# Side-chain changes in a minibinder against a *Helcococcus kunzii* aldolase

## The starting design

The starting design is a 77-residue helical minibinder that lays its first and third helices against 2-dehydro-3-deoxyphosphogluconate aldolase/4-hydroxy-2-oxoglutarate aldolase from *Helcococcus kunzii*. All structures and binding effects here are computed predictions, and experiments might show something different.

Target sequence: MKVEDIQKVTAILRGYDYEQVRNVAEAMMSSNIRSMEITTNSPDAFETAKKISDEFKEISVGMGTIMNAEHVDKAIEAGVGFILTPVMLDESSIKKCKENNVVTVISALTPSEVNLMFSYGADIVKIFPAKNVGYDYAKALKGPLGKEIKLMAVGGVSKNNVKDFIKGGYSYVGVGSSMFNKEDVKNGNIENLVKSLKEFENEMGVIDGK

Starting binder sequence: HSASDDDDAAELFMSFQRFMRRFYSSRRKGGSMSSKDAAAAIEFLREMARRLREADDDDDDFLDELEDMLAYFEQQQ

Predicted starting complex, target first:
Amino acid sequence: MKVEDIQKVTAILRGYDYEQVRNVAEAMMSSNIRSMEITTNSPDAFETAKKISDEFKEISVGMGTIMNAEHVDKAIEAGVGFILTPVMLDESSIKKCKENNVVTVISALTPSEVNLMFSYGADIVKIFPAKNVGYDYAKALKGPLGKEIKLMAVGGVSKNNVKDFIKGGYSYVGVGSSMFNKEDVKNGNIENLVKSLKEFENEMGVIDGK
Amino acid sequence: HSASDDDDAAELFMSFQRFMRRFYSSRRKGGSMSSKDAAAAIEFLREMARRLREADDDDDDFLDELEDMLAYFEQQQ
């Protein structure tokens, strides 16, 4: 996967098993939002990511809560397109992802830390928790680091504020608890999952269609 | 909102940034995480999670990620 293939919206799936993740994957086939992150603390997370990636070729599958080099190795072995970290990652792990065509979305905050991650070869820097940091922080980073840097807002993003993050200069968003009703994921309420995706998609479509 | 609520949110954010820097610094040297470092991370993340739950904030994403990180460090014990 290349950075140009990363979607503007990624749904974060935290703590779900394979069948529950598959419910979301099935719903994504009826939407334009087809990017998901499976967190490492989810049941059999790497196996789930591999199974979903193999079954749904049109869905971009990534691993979230990547904490170390062992997680990176397992993510590469699972065949995921991208990874997200809640913390900065070492240079060798970032380079290994690049060598294996895995897009890196690495958390960093200060201009020096953000610059360091990009200097290691990170594709995207994740700003987390984005709601607490604010909408305009992306512009503040782009001043000293250049307007071409790619930033993802994660943490507190919803359909009600996604426009503000995009206007603030974030290229991407990761959406957690506000994307889906948890019972709809658990019970396989596909029509409700599709509705949730389309509501968010409509907010993104208005931004794109300006 | 009260000045106390704003100070608490700022303190929690700054505390998380200090943790992120400390974790990176310990890992950048290529060593395994010591049991002392893991125990310190657990204690810190538990306190942050407790304070976020008490803050009556409807932003579950920050708390959820902290709890996932906490689970990671607990598995290192």

The site consists largely of target loops. On helix 1, binder F13, F16 and Q17 cover target L109, F128, P129 and V133, while binder M20, F23 and Y24 lie around target M67, V87 and M88. Helix 3 runs from binder D61, at target G155, G156 and S177, past target R14, to binder M69, Y72 and F73 around target M67.

Each round alters the working design, the best one so far, and is compared with it.

## Round 1: M69→Q

The M69→Q change ranks worse and is not kept. Binder M69 lies against target M67 and P86, whereas glutamine touches only the proline. A polar amide is probably a poorer partner than methionine for these nonpolar side chains.

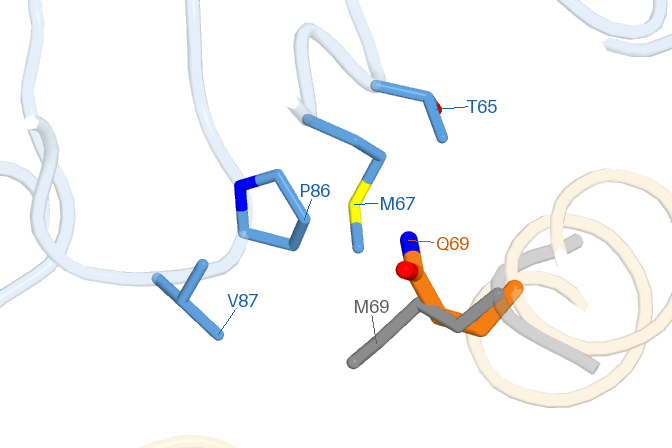
Binder M69→Q beside target M67, P86 and V87, with the old side chain in gray, the new one in orange and target residues in blue. Only one of the repeated predictions is pictured each time, with dashes for its possible hydrogen bonds; the discussion ignores those that don't recur across predictions.

## Round 2: F13→Y

Predicted binding is essentially unchanged by F13→Y, and the working design keeps phenylalanine. Tyrosine preserves the contacts with target L109, P129 and V133 and adds N132, while binder D68 loses its packing against target R14. The site appears to have room for a hydroxyl, though no new hydrogen bond to the target forms.

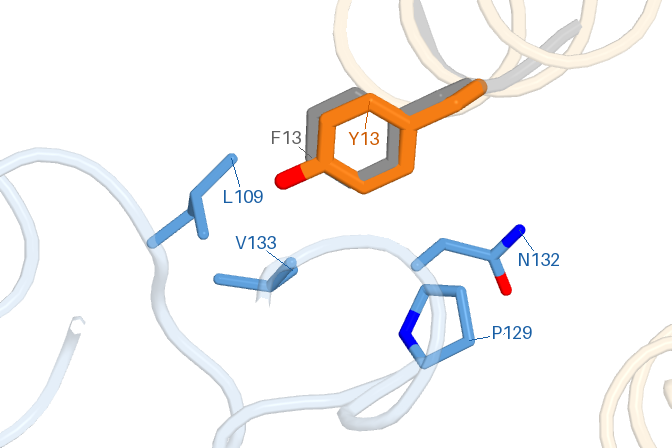
Binder F13→Y with target L109, P129, N132 and V133.

## Round 3: M20→Q, D61→E and F62→L

Together, M20→Q, D61→E and F62→L are predicted to destabilize the complex and are dropped. Binder Q20 stays against target V87 and adds a hydrogen bond to the backbone of target P86. Binder L62 keeps the phenylalanine's partners, target F128 and P129.

Binder D61 hydrogen-bonds to the backbone of target G156 and S177 and to the S177 side chain. The longer glutamate bonds to the backbone of target G176 and S177, giving up G156 and the serine hydroxyl. That shift may be costly, but the three changes cannot be separated.

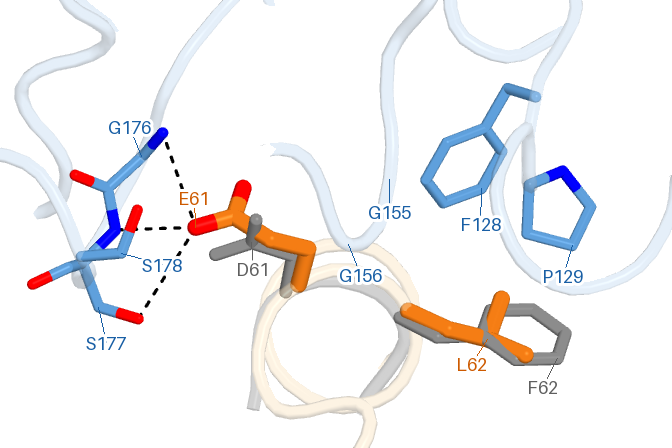
Binder D61→E and F62→L with target F128, P129, G156, G176 and S177.

## Round 4: F62→W, E65→I and D68→N

Predicted binding is reduced by F62→W, E65→I and D68→N, so the working design stands. Binder E65 and D68 each form a salt bridge with target R14, and neither neutral replacement can do so, although the new asparagine still hydrogen-bonds to target N41. The tryptophan keeps target P129 but loses F128. Loss of charge pairing is a plausible cause, possibly compounded by the fit of the larger ring.

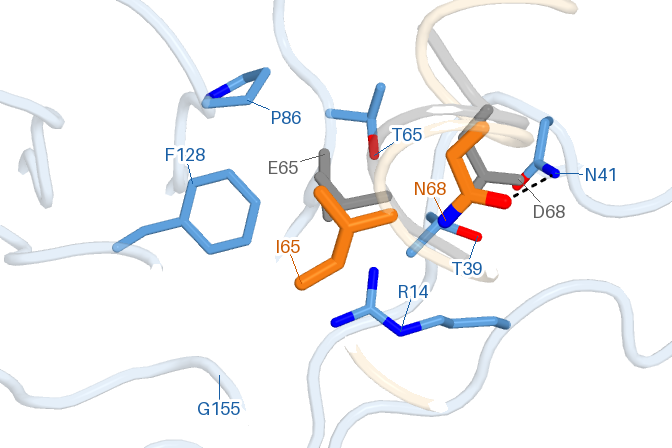
Binder E65→I and D68→N with target R14, N41, P86 and F128.

## Round 5: Q17→R

The Q17→R change is predicted to be tolerated, with no clear gain, and is not adopted. Arginine retains the contact with target L109 and extends to T110. Its charge finds no salt-bridge partner on the target, which may be why the extra reach matters little.

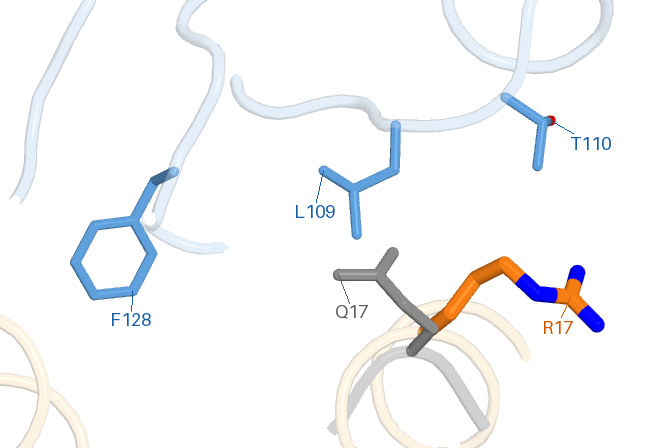
Binder Q17→R near target L109, T110 and F128.

## Round 6: Y24→L, D57→P and D61→E

The variant with Y24→L, D57→P and D61→E ranks worse and is set aside. Binder Y24 touches target M88, L116 and M117 and hydrogen-bonds to Y120, whereas leucine reaches only M88. Binder E61 bonds to the backbone of target G156 and G176 but loses S177. Binder loop position 57 makes no lasting target contact in either form. The losses at positions 24 and 61 could both contribute, as could a stiffer loop.

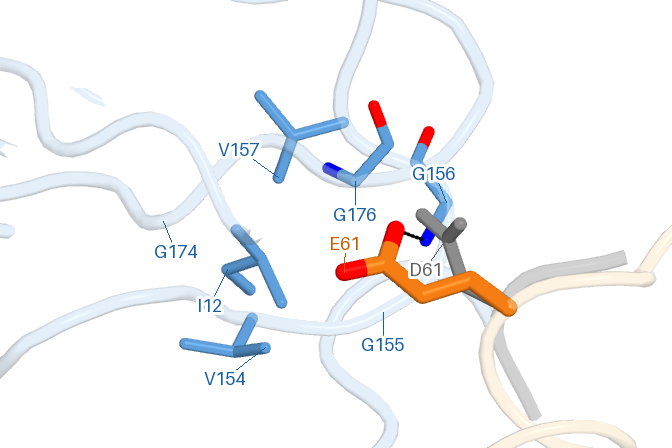
Binder D61→E with target G155, G156, V157 and G176.

## Round 7: D61→N

On its own, D61→N is predicted to be damaging, and aspartate stays. Asparagine remains against target G155 but loses the hydrogen bonds to G156 and S177. Because the two side chains are almost the same size, the likely requirement is the carboxylate, a charged acceptor well suited to backbone NH groups and a serine hydroxyl.

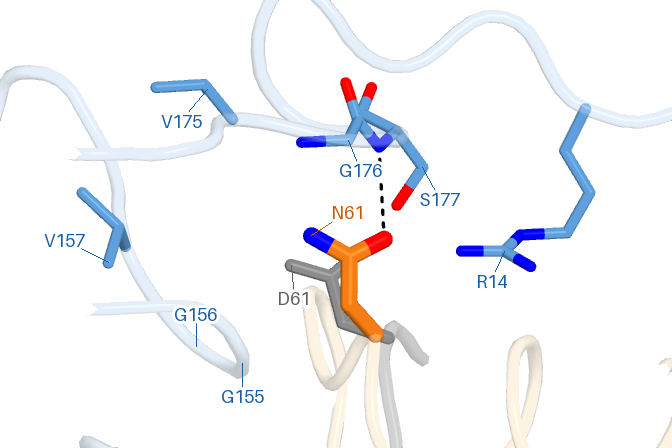
Binder D61→N with target G155, G156, G176 and S177.

## Round 8: Y24→M, M69→I and Y72→L

Combining Y24→M, M69→I and Y72→L reduces predicted binding, and none is carried forward. Binder M24 trades the tyrosine's partners for target V87. Binder Y72 rests on target M67, N68 and H71 and hydrogen-bonds to N68, while leucine instead meets target T40, N41 and T65. Binder I69 retains target M67 and P86. The contacts point toward the lost tyrosines, although neither change is isolated.

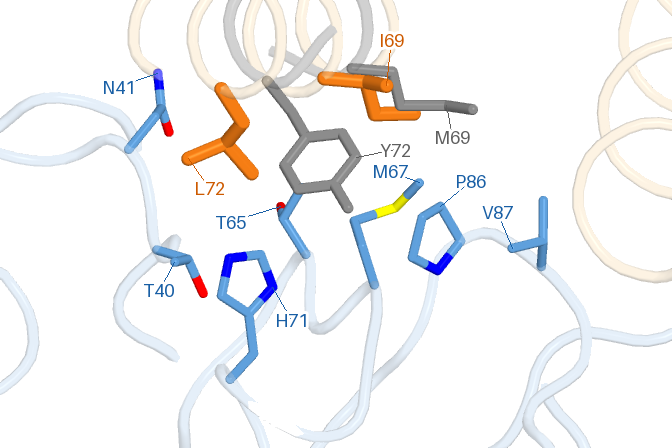
Binder Y72→L and M69→I with target T40, N41, T65, M67, H71 and P86.

## Round 9: D58→E

With D58→E, the design ranks about the same, and the change is not taken up. Neither residue at this binder loop position holds a contact with the target, and the charge is conserved, so the interface probably registers little difference.

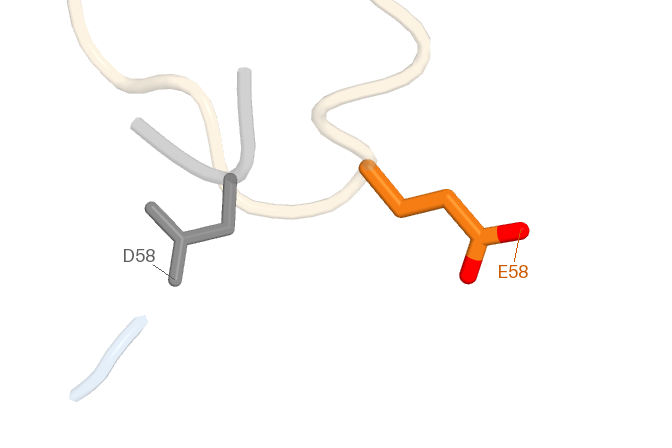
Binder D58→E, with the old binder laid onto the new pose and no target residue near enough to draw.

## Round 10: Q17→L, D59→N and D61→T

The set Q17→L, D59→N and D61→T is predicted to destabilize the complex and is discarded. Binder L17 only grazes target L109, and binder T61 keeps target G155 without the aspartate's hydrogen bonds. Binder E65 also comes close to the like-charged target E37. In return, binder N59 bonds to target N132 and the G156 backbone, and binder D64 gains a salt bridge with target R14. These gains apparently fall short of the losses, which at position 61 resemble those of D61→N.

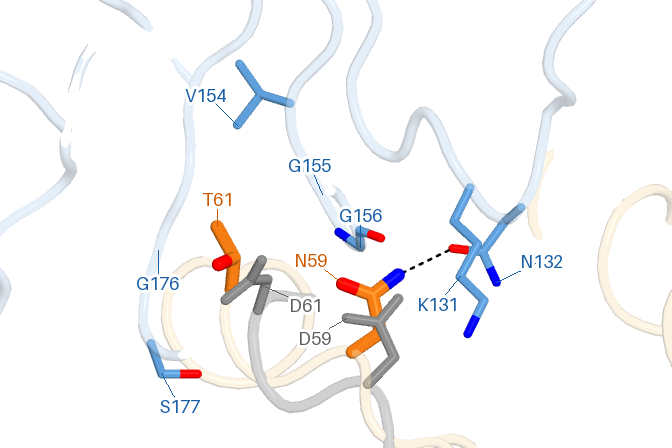
Binder D61→T and D59→N with target N132, G155, G156 and S177.

## Round 11: M20→R

The M20→R variant ranks far better and becomes the working design. Arginine keeps the methionine's contact with target V87 and adds hydrogen bonds to the backbone of target P86 and F128, although binder D68 loses its packing against target R14.

The arginine's aliphatic stem probably stands in for methionine while its guanidinium group donates to carbonyls on separate target loops. Glutamine in round 3 bonds to target P86 but not F128, suggesting that reach matters, though the accompanying changes cloud that comparison.

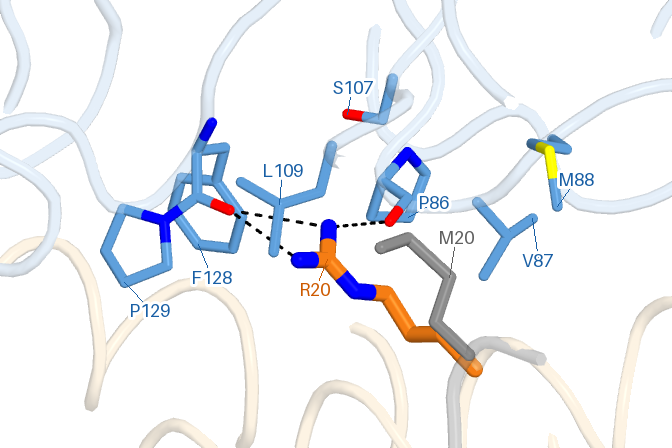
Binder M20→R with target P86, V87, S107 and F128.

## Round 12: M48→L

The M48→L change leaves predicted binding about the same and is not kept in this round. The position lies on binder helix 2, where neither side chain has a persistent target contact. One hydrophobic residue seems able to replace the other.

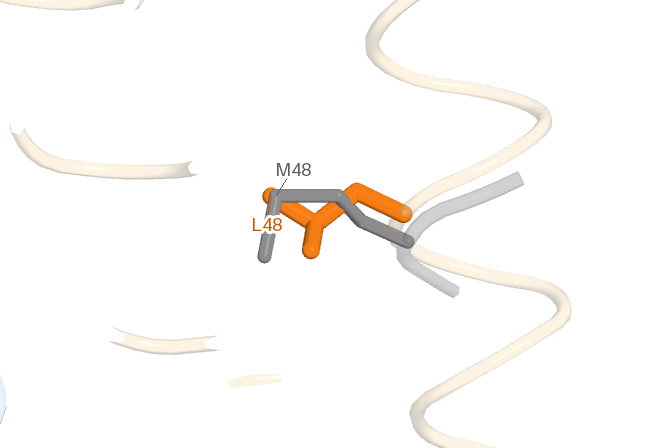
Binder M48→L, with no target residue close enough to show.

## Round 13: F13→M, E65→K and A71→P

As a group, F13→M, E65→K and A71→P are predicted to be damaging and are dropped. Binder K65 keeps the hydrogen bond that the glutamate now makes to target T65, but replaces the salt bridge to target R14 with a nearby like charge. Binder M13 retains the phenylalanine's partners and adds target N132, and binder position 71 only brushes target N41 in either form. Charge repulsion and a proline within helix 3 are both plausible causes.

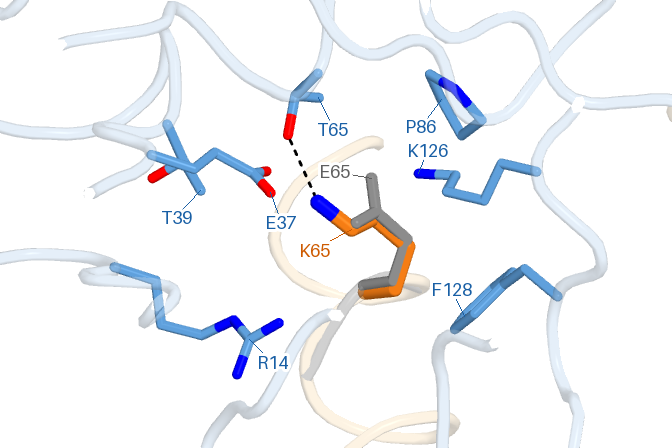
Binder E65→K with target R14, E37, T65, P86 and F128.

## Round 14: F23→H, Y24→A and F62→Y

The design carrying F23→H, Y24→A and F62→Y ranks worse and is not retained. Histidine loses the hold of binder F23 on target M67 and V87. Alanine still touches target M88 but cannot hydrogen-bond to Y120, and binder Y62 exchanges target F128 for N132 while keeping P129. Poorer nonpolar packing may outweigh a new salt bridge between binder E65 and target K126, but no single change can be blamed.

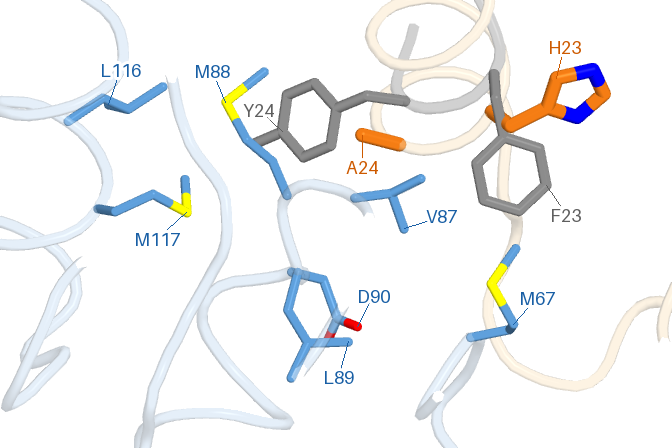
Binder Y24→A and F23→H with target M67, V87, M88 and L89.

## Round 15: M48→L, A55→L and D68→S

Predicted binding is improved by M48→L, A55→L and D68→S, and all three enter the working design. Binder S68 replaces the salt bridge to target R14 with a hydrogen bond, keeps the bond to target N41 and gains contact with target T65. Neither leucine engages the target steadily.

A compact hydroxyl may fit this polar spot better, with binder E65 still pairing with the target arginine. M48→L alone is neutral in round 12, but an indirect contribution from the leucines, including L55 in a binder loop, cannot be excluded.

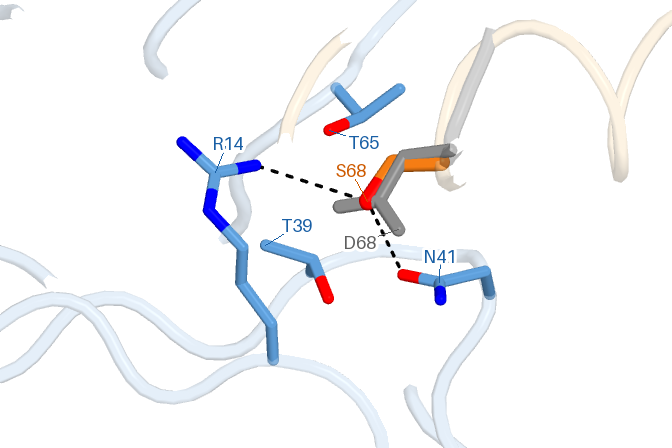
Binder D68→S with target R14, T39, N41 and T65.

## Round 16: D64→N

The D64→N change is predicted to be tolerated without clear benefit, so aspartate remains. Both side chains lie against target R14 without a salt bridge, which may explain why this charge is dispensable.

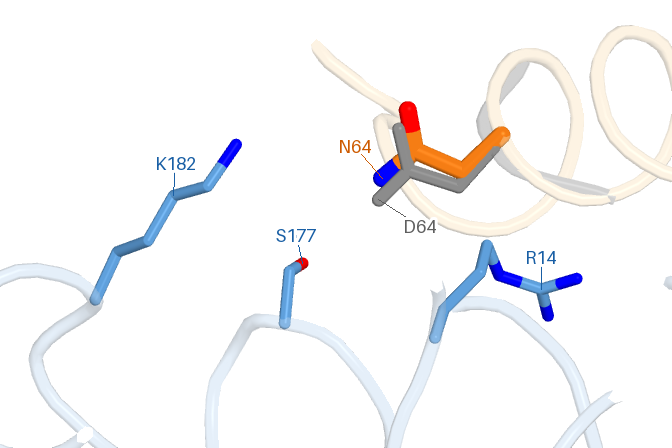
Binder D64→N with target R14, S177 and K182.

## The final design: M20→R, M48→L, A55→L and D68→S

The working design from round 15 is the best overall. It ranks far better than the start, and its interface is predicted with confidence.

Final binder sequence: HSASDDDDAAELFMSFQRFRRRFYSSRRKGGSMSSKDAAAAIEFLRELARRLRELDDDDDDFLDELESMLAYFEQQQ

In this model, some unchanged residues also have new partners. Binder R21 forms a salt bridge with target E113, binder R27 hydrogen-bonds to the backbone of target M67 and M88, and binder D59 to that of target G156. Binder Y24 now lies against target M88 and L89, without its bond to Y120.

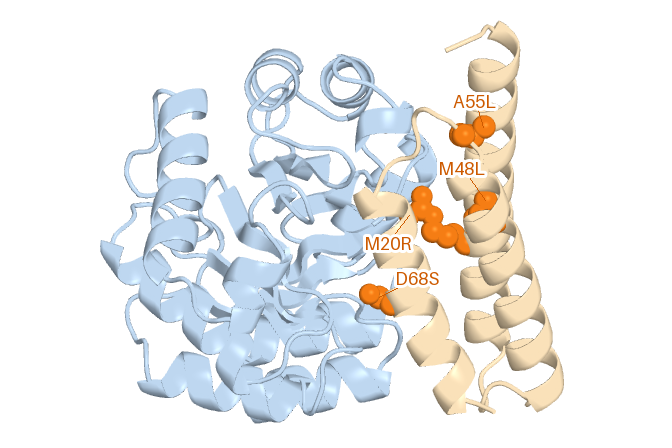
The whole final complex, with the target in pale blue, the binder in pale orange and side chains that differ from the start as orange spheres.

## What this target wants from a binder

The predictions favor side chains that hydrogen-bond to the backbone of the target's loops. The clearest cases, each supported by a single change, are arginine at binder position 20, bridging target P86 and F128, and aspartate at binder position 61, engaging target G156 and S177. Near target R14, they favor glutamate at binder position 65 and, less certainly, a small hydrogen-bonding serine at 68.

Around these polar anchors, the predictions favor nonpolar cover, with binder M69 against target M67 and P86. Grouped changes also suggest keeping binder F23, Y24, F62 and Y72. There is some latitude at binder positions 13, 17, 48, 58 and 64, where the single changes tried make little difference.

The changes to avoid, by these predictions, are replacing binder D61 and putting a polar amide at position 69. On weaker, combined evidence, so are removing or reversing the charge of binder E65, trimming the interface aromatics and placing proline within helix 3.